Substitutions in a minibinder designed against a DUF424 domain-containing protein

The target is a DUF424 domain-containing protein from unclassified Candidatus Micrarchaeota.

Target sequence (possibly a single domain of the protein): MFCRVHERFEADGSVTRVAAVCDAKLLGKKFESGGRVLDLKVHRSFYEGKRASAKEVLELLGGCKSANLVGEKAVACGKKAFGRAPSYKIKGVPVLLVFKA

Starting sequence of the 80-residue minibinder: SELEKALDLQMELFMPDEKGKKVLKALKKVIREKGIDEIYAQEPESENIFPYIDKDGNKIIVRVDKNGNASAEFEPAPHQ

All structures and changes in binding described here are computed, and none is measured.

The first mutant carries E2H and L7V, both in the binder's first helix, and ranks about level with the starting design. H2 gives up a salt bridge to target K65 for hydrogen bonds and packing around target E10, S14, V15 and T16, while V7 touches target F99 as leucine does. The salt bridges from binder K5 to target D12 and from binder E12 to target R8 disappear, which may cancel the gains. The starting design remains the parent sequence, the best so far and the basis for the next mutant.

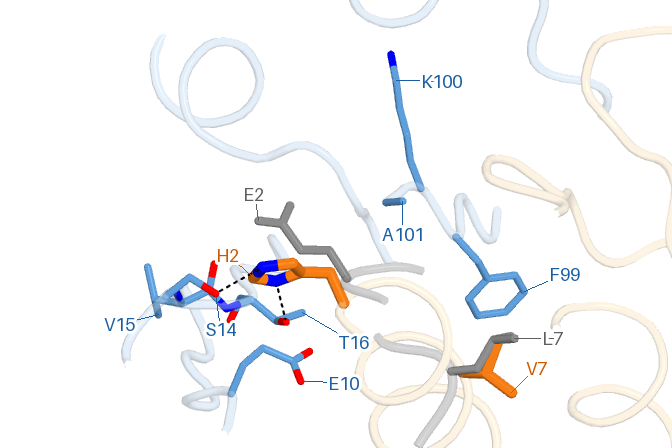
Binder substitutions E2H and L7V, with old side chains in gray, new ones in orange, and target residues including E10, S14, T16 and F99 in blue. Throughout, dashed lines are the polar contacts of just the one model drawn; only those that persist from model to model count as bonds in the text.

With F14Y in the helix and A41P in the binder's first strand, computed binding goes up. Binder F14 touches only target Y47, whereas Y14 also packs against H43 and F46 and adds a hydrogen bond to Y47, suggesting that a ring with a polar tip suits this aromatic patch. Proline has no amide hydrogen, and P41 loses the backbone hydrogen bond to target L97, but it packs against both L97 and F99. The two contributions cannot be separated, and both substitutions enter the parent sequence.

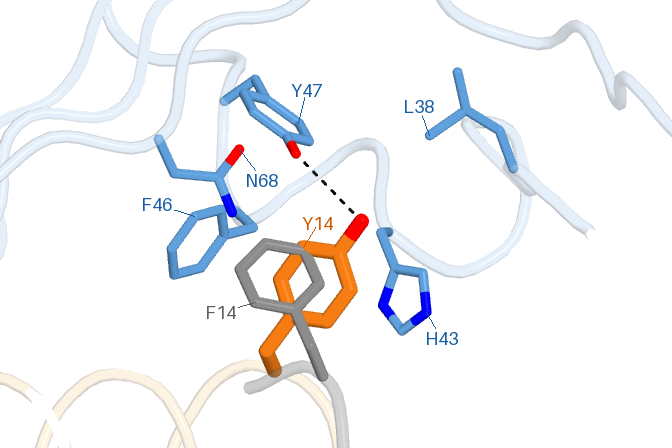
F14Y beside target H43, F46 and Y47, with the old binder overlaid on the new pose.

Combining L3F in the helix with E38W in the strand gives a mutant that ranks far lower. In the parent sequence, L3 lies against target F99, K100 and A101, and binder E38 against K100. The larger rings may be hard to accommodate at the end of the target chain, but the complex cannot be modelled reliably, so there are no new contacts to interpret. Neither substitution is kept.

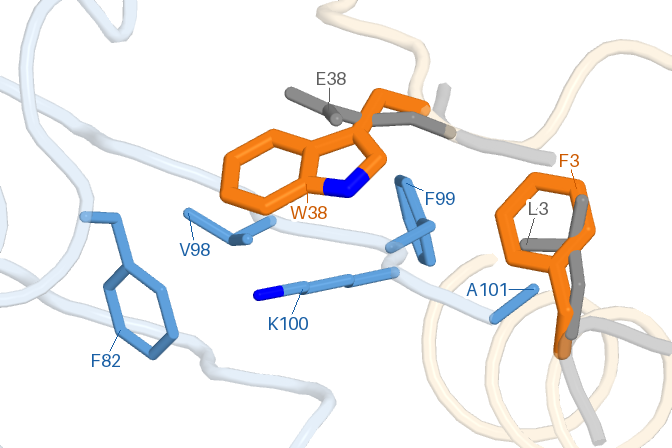
L3F and E38W with target F82, V98, F99, K100 and A101.

E43D, in the loop after the strand, leaves computed binding essentially unchanged. Aspartate is a methylene group shorter than glutamate, yet it keeps the salt bridge to target R36 and the packing against R36 and Y88. The site appears to accept either length of acid, and the parent sequence retains E43.

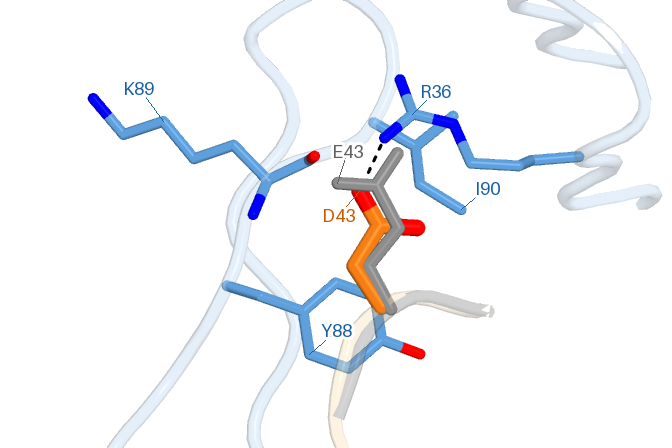
E43D near target R36, Y88, K89 and I90.

The helix substitution K5Y underperforms in silico and is dropped. Binder K5 lies along target E10 and T16 and forms a salt bridge with D12, while tyrosine rests against E7, R8, T16 and V18. Binder L9 meanwhile loses its contacts with target E7, R8 and T16. The ring seems to sacrifice a charge pair only to occupy surface that its neighbor already covers.

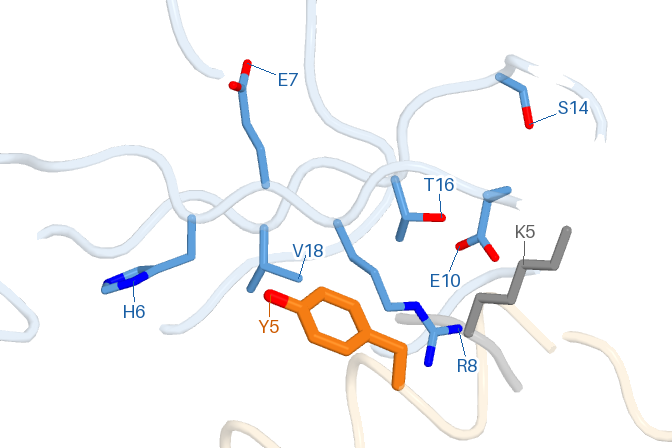
K5Y with target E7, R8, E10, T16 and V18.

A6V, one residue further along the helix, sends computed binding sharply down. Valine keeps alanine's contact with target F99 and adds S66, but binder E2 loses its salt bridge to target K65, binder L3 leaves target A101, and binder K5 loses a backbone hydrogen bond to target R8. The branched side chain may push the start of the helix out of position, and it is also less suited to a helix than alanine. A6 stays.

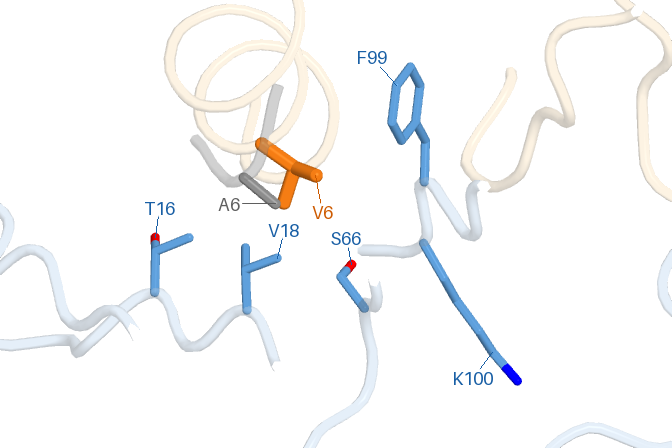
A6V among target T16, V18, S66 and F99.

The mutant with K5R and Q10F, both in the helix, outperforms the parent sequence in silico. R5 preserves the salt bridge to target D12 and adds a hydrogen bond to S14, as its broad guanidinium group allows, although the backbone hydrogen bond to target R8 goes. F10 gives up glutamine's hydrogen bond to target N68 and presents a ring to target F46 and F99, plausibly a better match for these nonpolar neighbors. Either substitution could account for the gain, and both are carried forward.

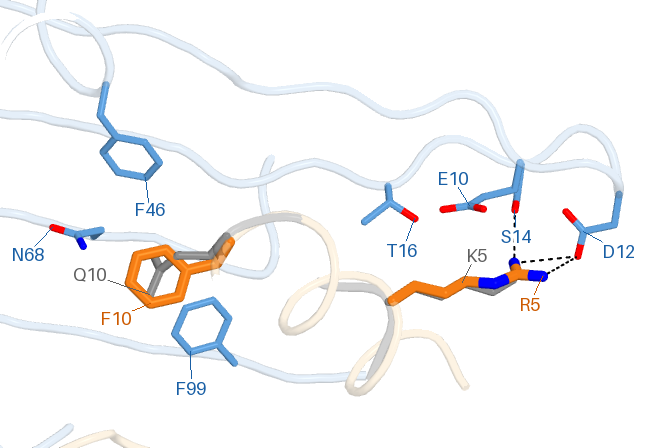
K5R and Q10F with target D12, S14, F46, N68 and F99.

When E2L and R5K are made near the start of the helix, the design ranks lower. L2 touches target E10 in place of K65 and A101 and cannot form a salt bridge. K5 also touches only target E10, without arginine's links to D12, S14 and T16. Lysine does reach D12 in earlier designs, so the loss of these polar contacts may reflect the combination. The parent sequence is unchanged.

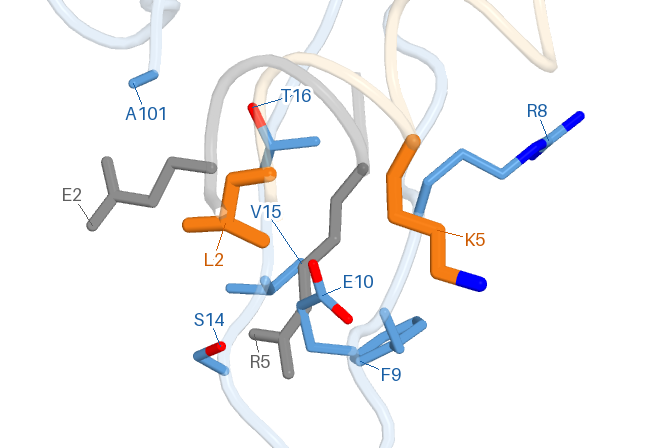
E2L and R5K near target E10, S14, T16 and A101.

R5Y in the helix, paired with E43K in the loop, makes no appreciable difference to the ranking. Y5 exchanges the polar contacts with target D12 and S14 for packing against E7, R8, T16 and V18, again at the expense of binder L9. K43 loses the salt bridge to target R36 and touches only Y88. The pose shifts, and the contacts do not explain why these losses are tolerated. The pair is not adopted.

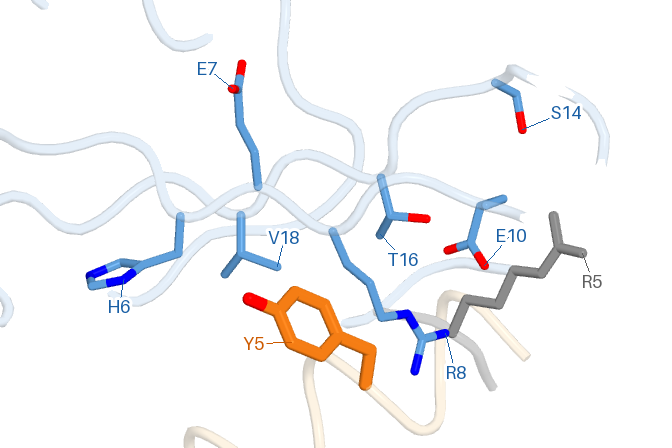
R5Y beside target E7, R8, S14, T16 and V18.

L3A in the helix and D37P in the loop before the strand together bring computed binding down steeply, and both are discarded. A3 still touches target K100 and A101 but no longer reaches F99. P37 retains the backbone hydrogen bond to target A101, presumably through its carbonyl. Lost hydrophobic cover on F99 is one possible cause, and proline's restriction of the loop is another.

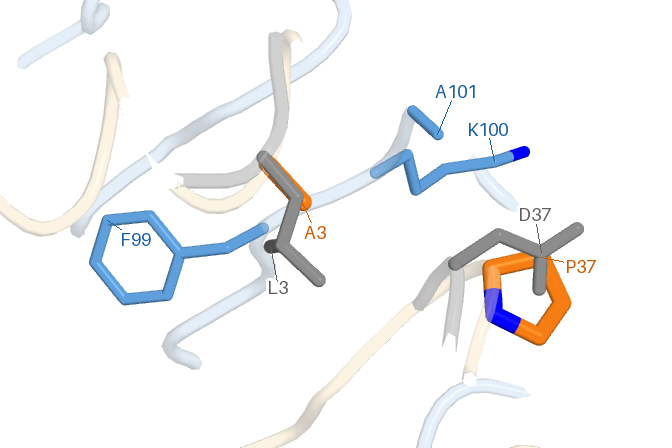
L3A and D37P with target F99, K100 and A101.

Made alone, the strand substitution E38W ranks far below the parent sequence. Both glutamate and tryptophan lie against target K100, so the contacts offer no clear explanation. An acid may complement that lysine better than a bulky indole does, even without a salt bridge. The result suggests that E38W could account for much of the earlier drop with L3F, and E38 is retained.

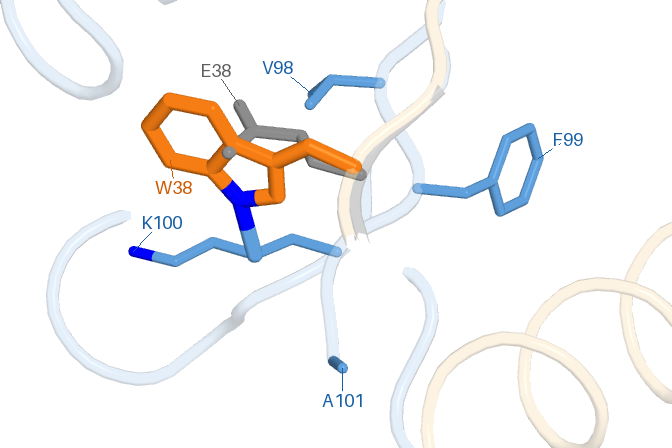
E38W alongside target V98, F99, K100 and A101.

A mutant bearing Y14W in the helix and P41L in the strand performs on a par with the parent sequence in silico. W14 loses the hydrogen bond to target Y47 but still packs against H43, F46 and Y47. L41 restores the backbone hydrogen bond to target L97 and trades contact with F99 for Y88. Both substitutions may be tolerated, or their effects may offset each other. Y14 and P41 remain.

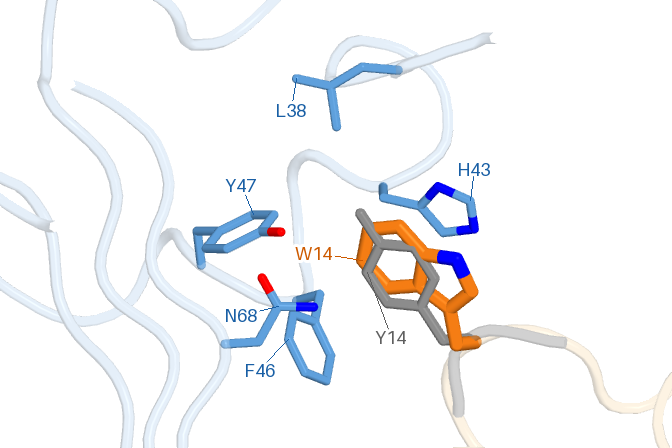
Y14W among target L38, H43, F46, Y47 and N68.

For L9F in the helix with Y40M in the strand, computed binding falls markedly. F9 keeps leucine's contacts with target H6, E7, R8 and T16 but loses V18, and binder R5 comes away from target T16. M40 meets the same target residues as tyrosine, namely A85, P86 and V98. The ring may fit poorly at position 9, or flexible methionine may be a poor replacement for a flat ring at 40. Neither is kept.

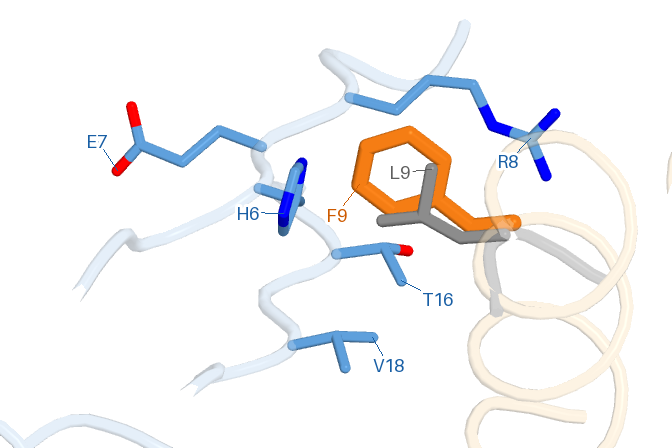
L9F with target H6, E7, R8, T16 and V18.

Pairing Y14L in the helix with P41L in the strand yields a design that ranks much lower and is set aside. L14 leaves target H43, F46 and Y47 for L97 and a backbone hydrogen bond to V37, while binder R5 loses its bonds to target D12 and S14. L41 regains the backbone bond to target L97 and adds R36 and Y88. Because P41L is tolerated alongside W14, the comparison points to the missing aromatic ring at position 14, which may help to seat the whole helix.

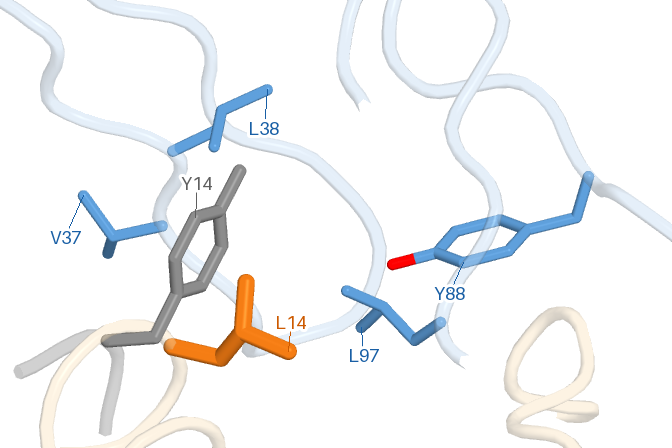
Y14L with target V37, L38, Y88 and L97, the old binder superimposed on the new pose.

The helix substitution L9F, now with P41V in the strand, underperforms heavily in silico. F9 touches target H6, V18 and F46 but abandons E7, R8 and T16. Further along the helix, binder F10, L13 and Y14 lose contact with target F46, H6 and H43, respectively. V41 recovers the backbone hydrogen bond to target L97. The repeated drop casts suspicion on L9F without isolating it, and the parent sequence stands.

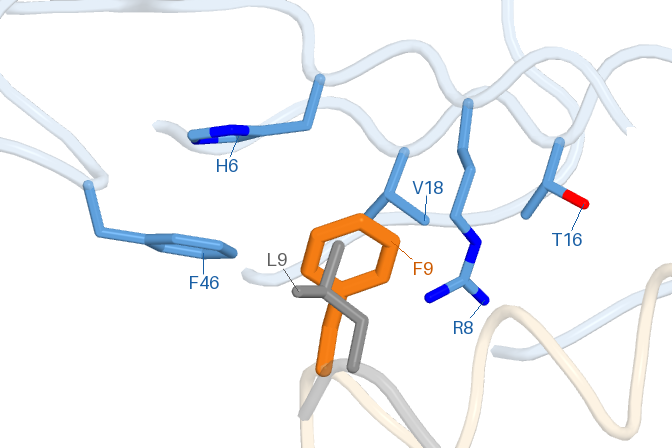
L9F near target H6, R8, T16, V18 and F46, with the old binder overlaid on the new pose.

E43A, in the loop after the strand, ranks higher and becomes part of the parent sequence. Alanine remains against target R36 and Y88 but loses glutamate's salt bridge to R36 and its contact with I90. No new contact explains the gain. Since aspartate brings no benefit here, one possibility is that an acid costs more in lost hydration than the salt bridge repays.

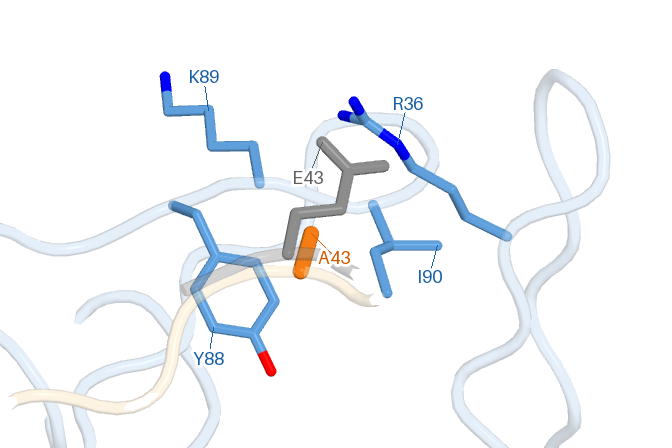
E43A beside target R36, Y88, K89 and I90.

F10E and Y14S, a turn apart on the helix, lower computed binding. E10 forms a hydrogen bond to target N68 and touches V18 and F99, but lacks the ring's contacts with F46 and L97. S14 makes only a backbone hydrogen bond with target H43, in place of tyrosine's packing against H43, F46 and Y47. The new polar bonds apparently fail to compensate for the aromatic surface removed, and both rings are retained.

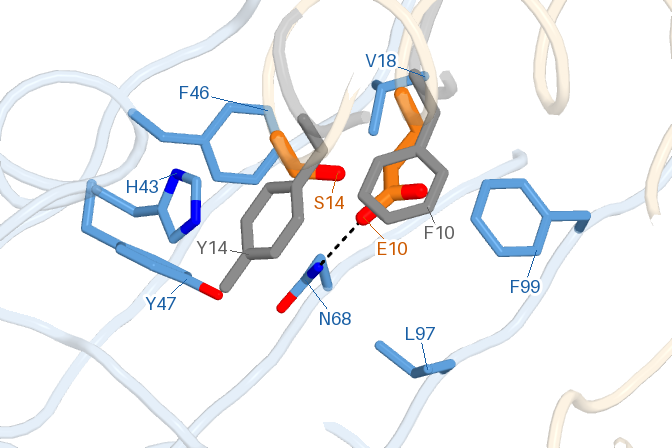
F10E and Y14S with target H43, F46, Y47, N68, L97 and F99.

With E12K in the helix and P41I in the strand, the mutant ranks far lower. Binder E12 forms a salt bridge with target R8, whereas K12 places a positive charge beside that arginine. I41 keeps proline's contacts with target L97 and F99 and restores the backbone hydrogen bond to L97. Charge repulsion is the most evident explanation, although a cost from the branched isoleucine cannot be excluded. The pair is rejected.

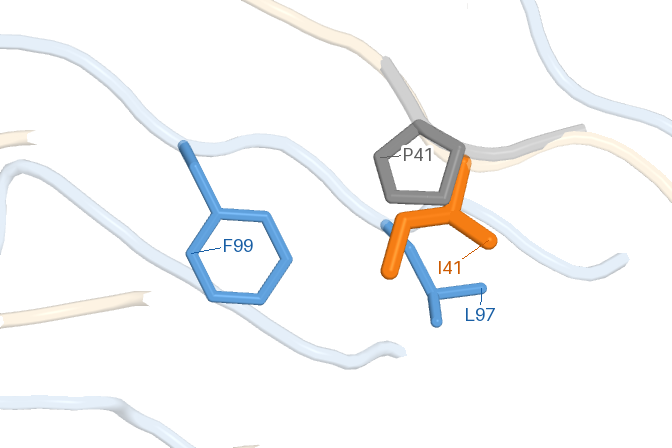
P41I next to target L97 and F99.

L9W in the helix and I39M in the strand produce a large drop in computed binding. W9 touches target H6, R8 and V18 but loses E7 and T16, and binder F10 separates from target F46. M39 keeps the backbone hydrogen bond to target F99 and adds packing against it. As with phenylalanine, a ring at position 9 may disturb the fit of the helix, though I39M could also contribute. Neither substitution is adopted.

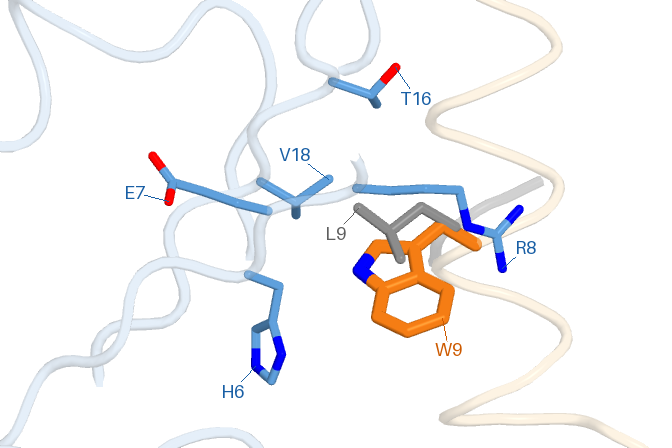
L9W among target H6, E7, R8, T16 and V18.

The best design overall carries K5R, Q10F, F14Y, A41P and E43A. It ranks far higher than the starting design, and its interface is predicted with confidence.

Final sequence: SELERALDLFMELYMPDEKGKKVLKALKKVIREKGIDEIYPQAPESENIFPYIDKDGNKIIVRVDKNGNASAEFEPAPHQ

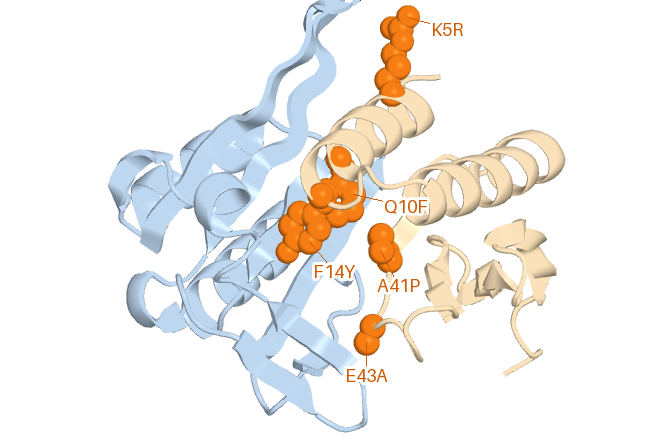
The final complex, with the target in pale blue, the binder in pale orange, and side chains that differ from the start as orange spheres.

The predictions favor a binder that meets this target with both a helix and a strand. On the helix, they favor phenylalanine at position 10, against target F46, L97 and F99, and tyrosine or possibly tryptophan at 14, against target H43, F46 and Y47. Leucine is preferred at binder position 3, where it reaches target F99, and at 9, where it spans target H6, E7, R8, T16 and V18, with a small alanine at 6. Complementary charges border this packing: binder E2 with target K65, binder R5 with target E10 and D12, and binder E12 with target R8.

In and around the strand, the favored design pairs the backbone of binder D37 and I39 with target A101 and F99. It places glutamate at 38 beside target K100, tyrosine at 40 on target A85, P86 and V98, and proline at 41 on target L97 and F99, where the backbone hydrogen bond appears dispensable. At binder position 43, alanine is favored over a salt-bridging acid.

The clearest substitutions to avoid are A6V and E38W, followed by K5Y, since each lowers computed binding on its own. The predictions also disfavor aromatic residues at binder position 9, removal of the ring at 14, a positive charge at 12 and a shortened side chain at 3. These last inferences, like the gains at positions 5, 10, 14 and 41, rest on paired substitutions and are less certain.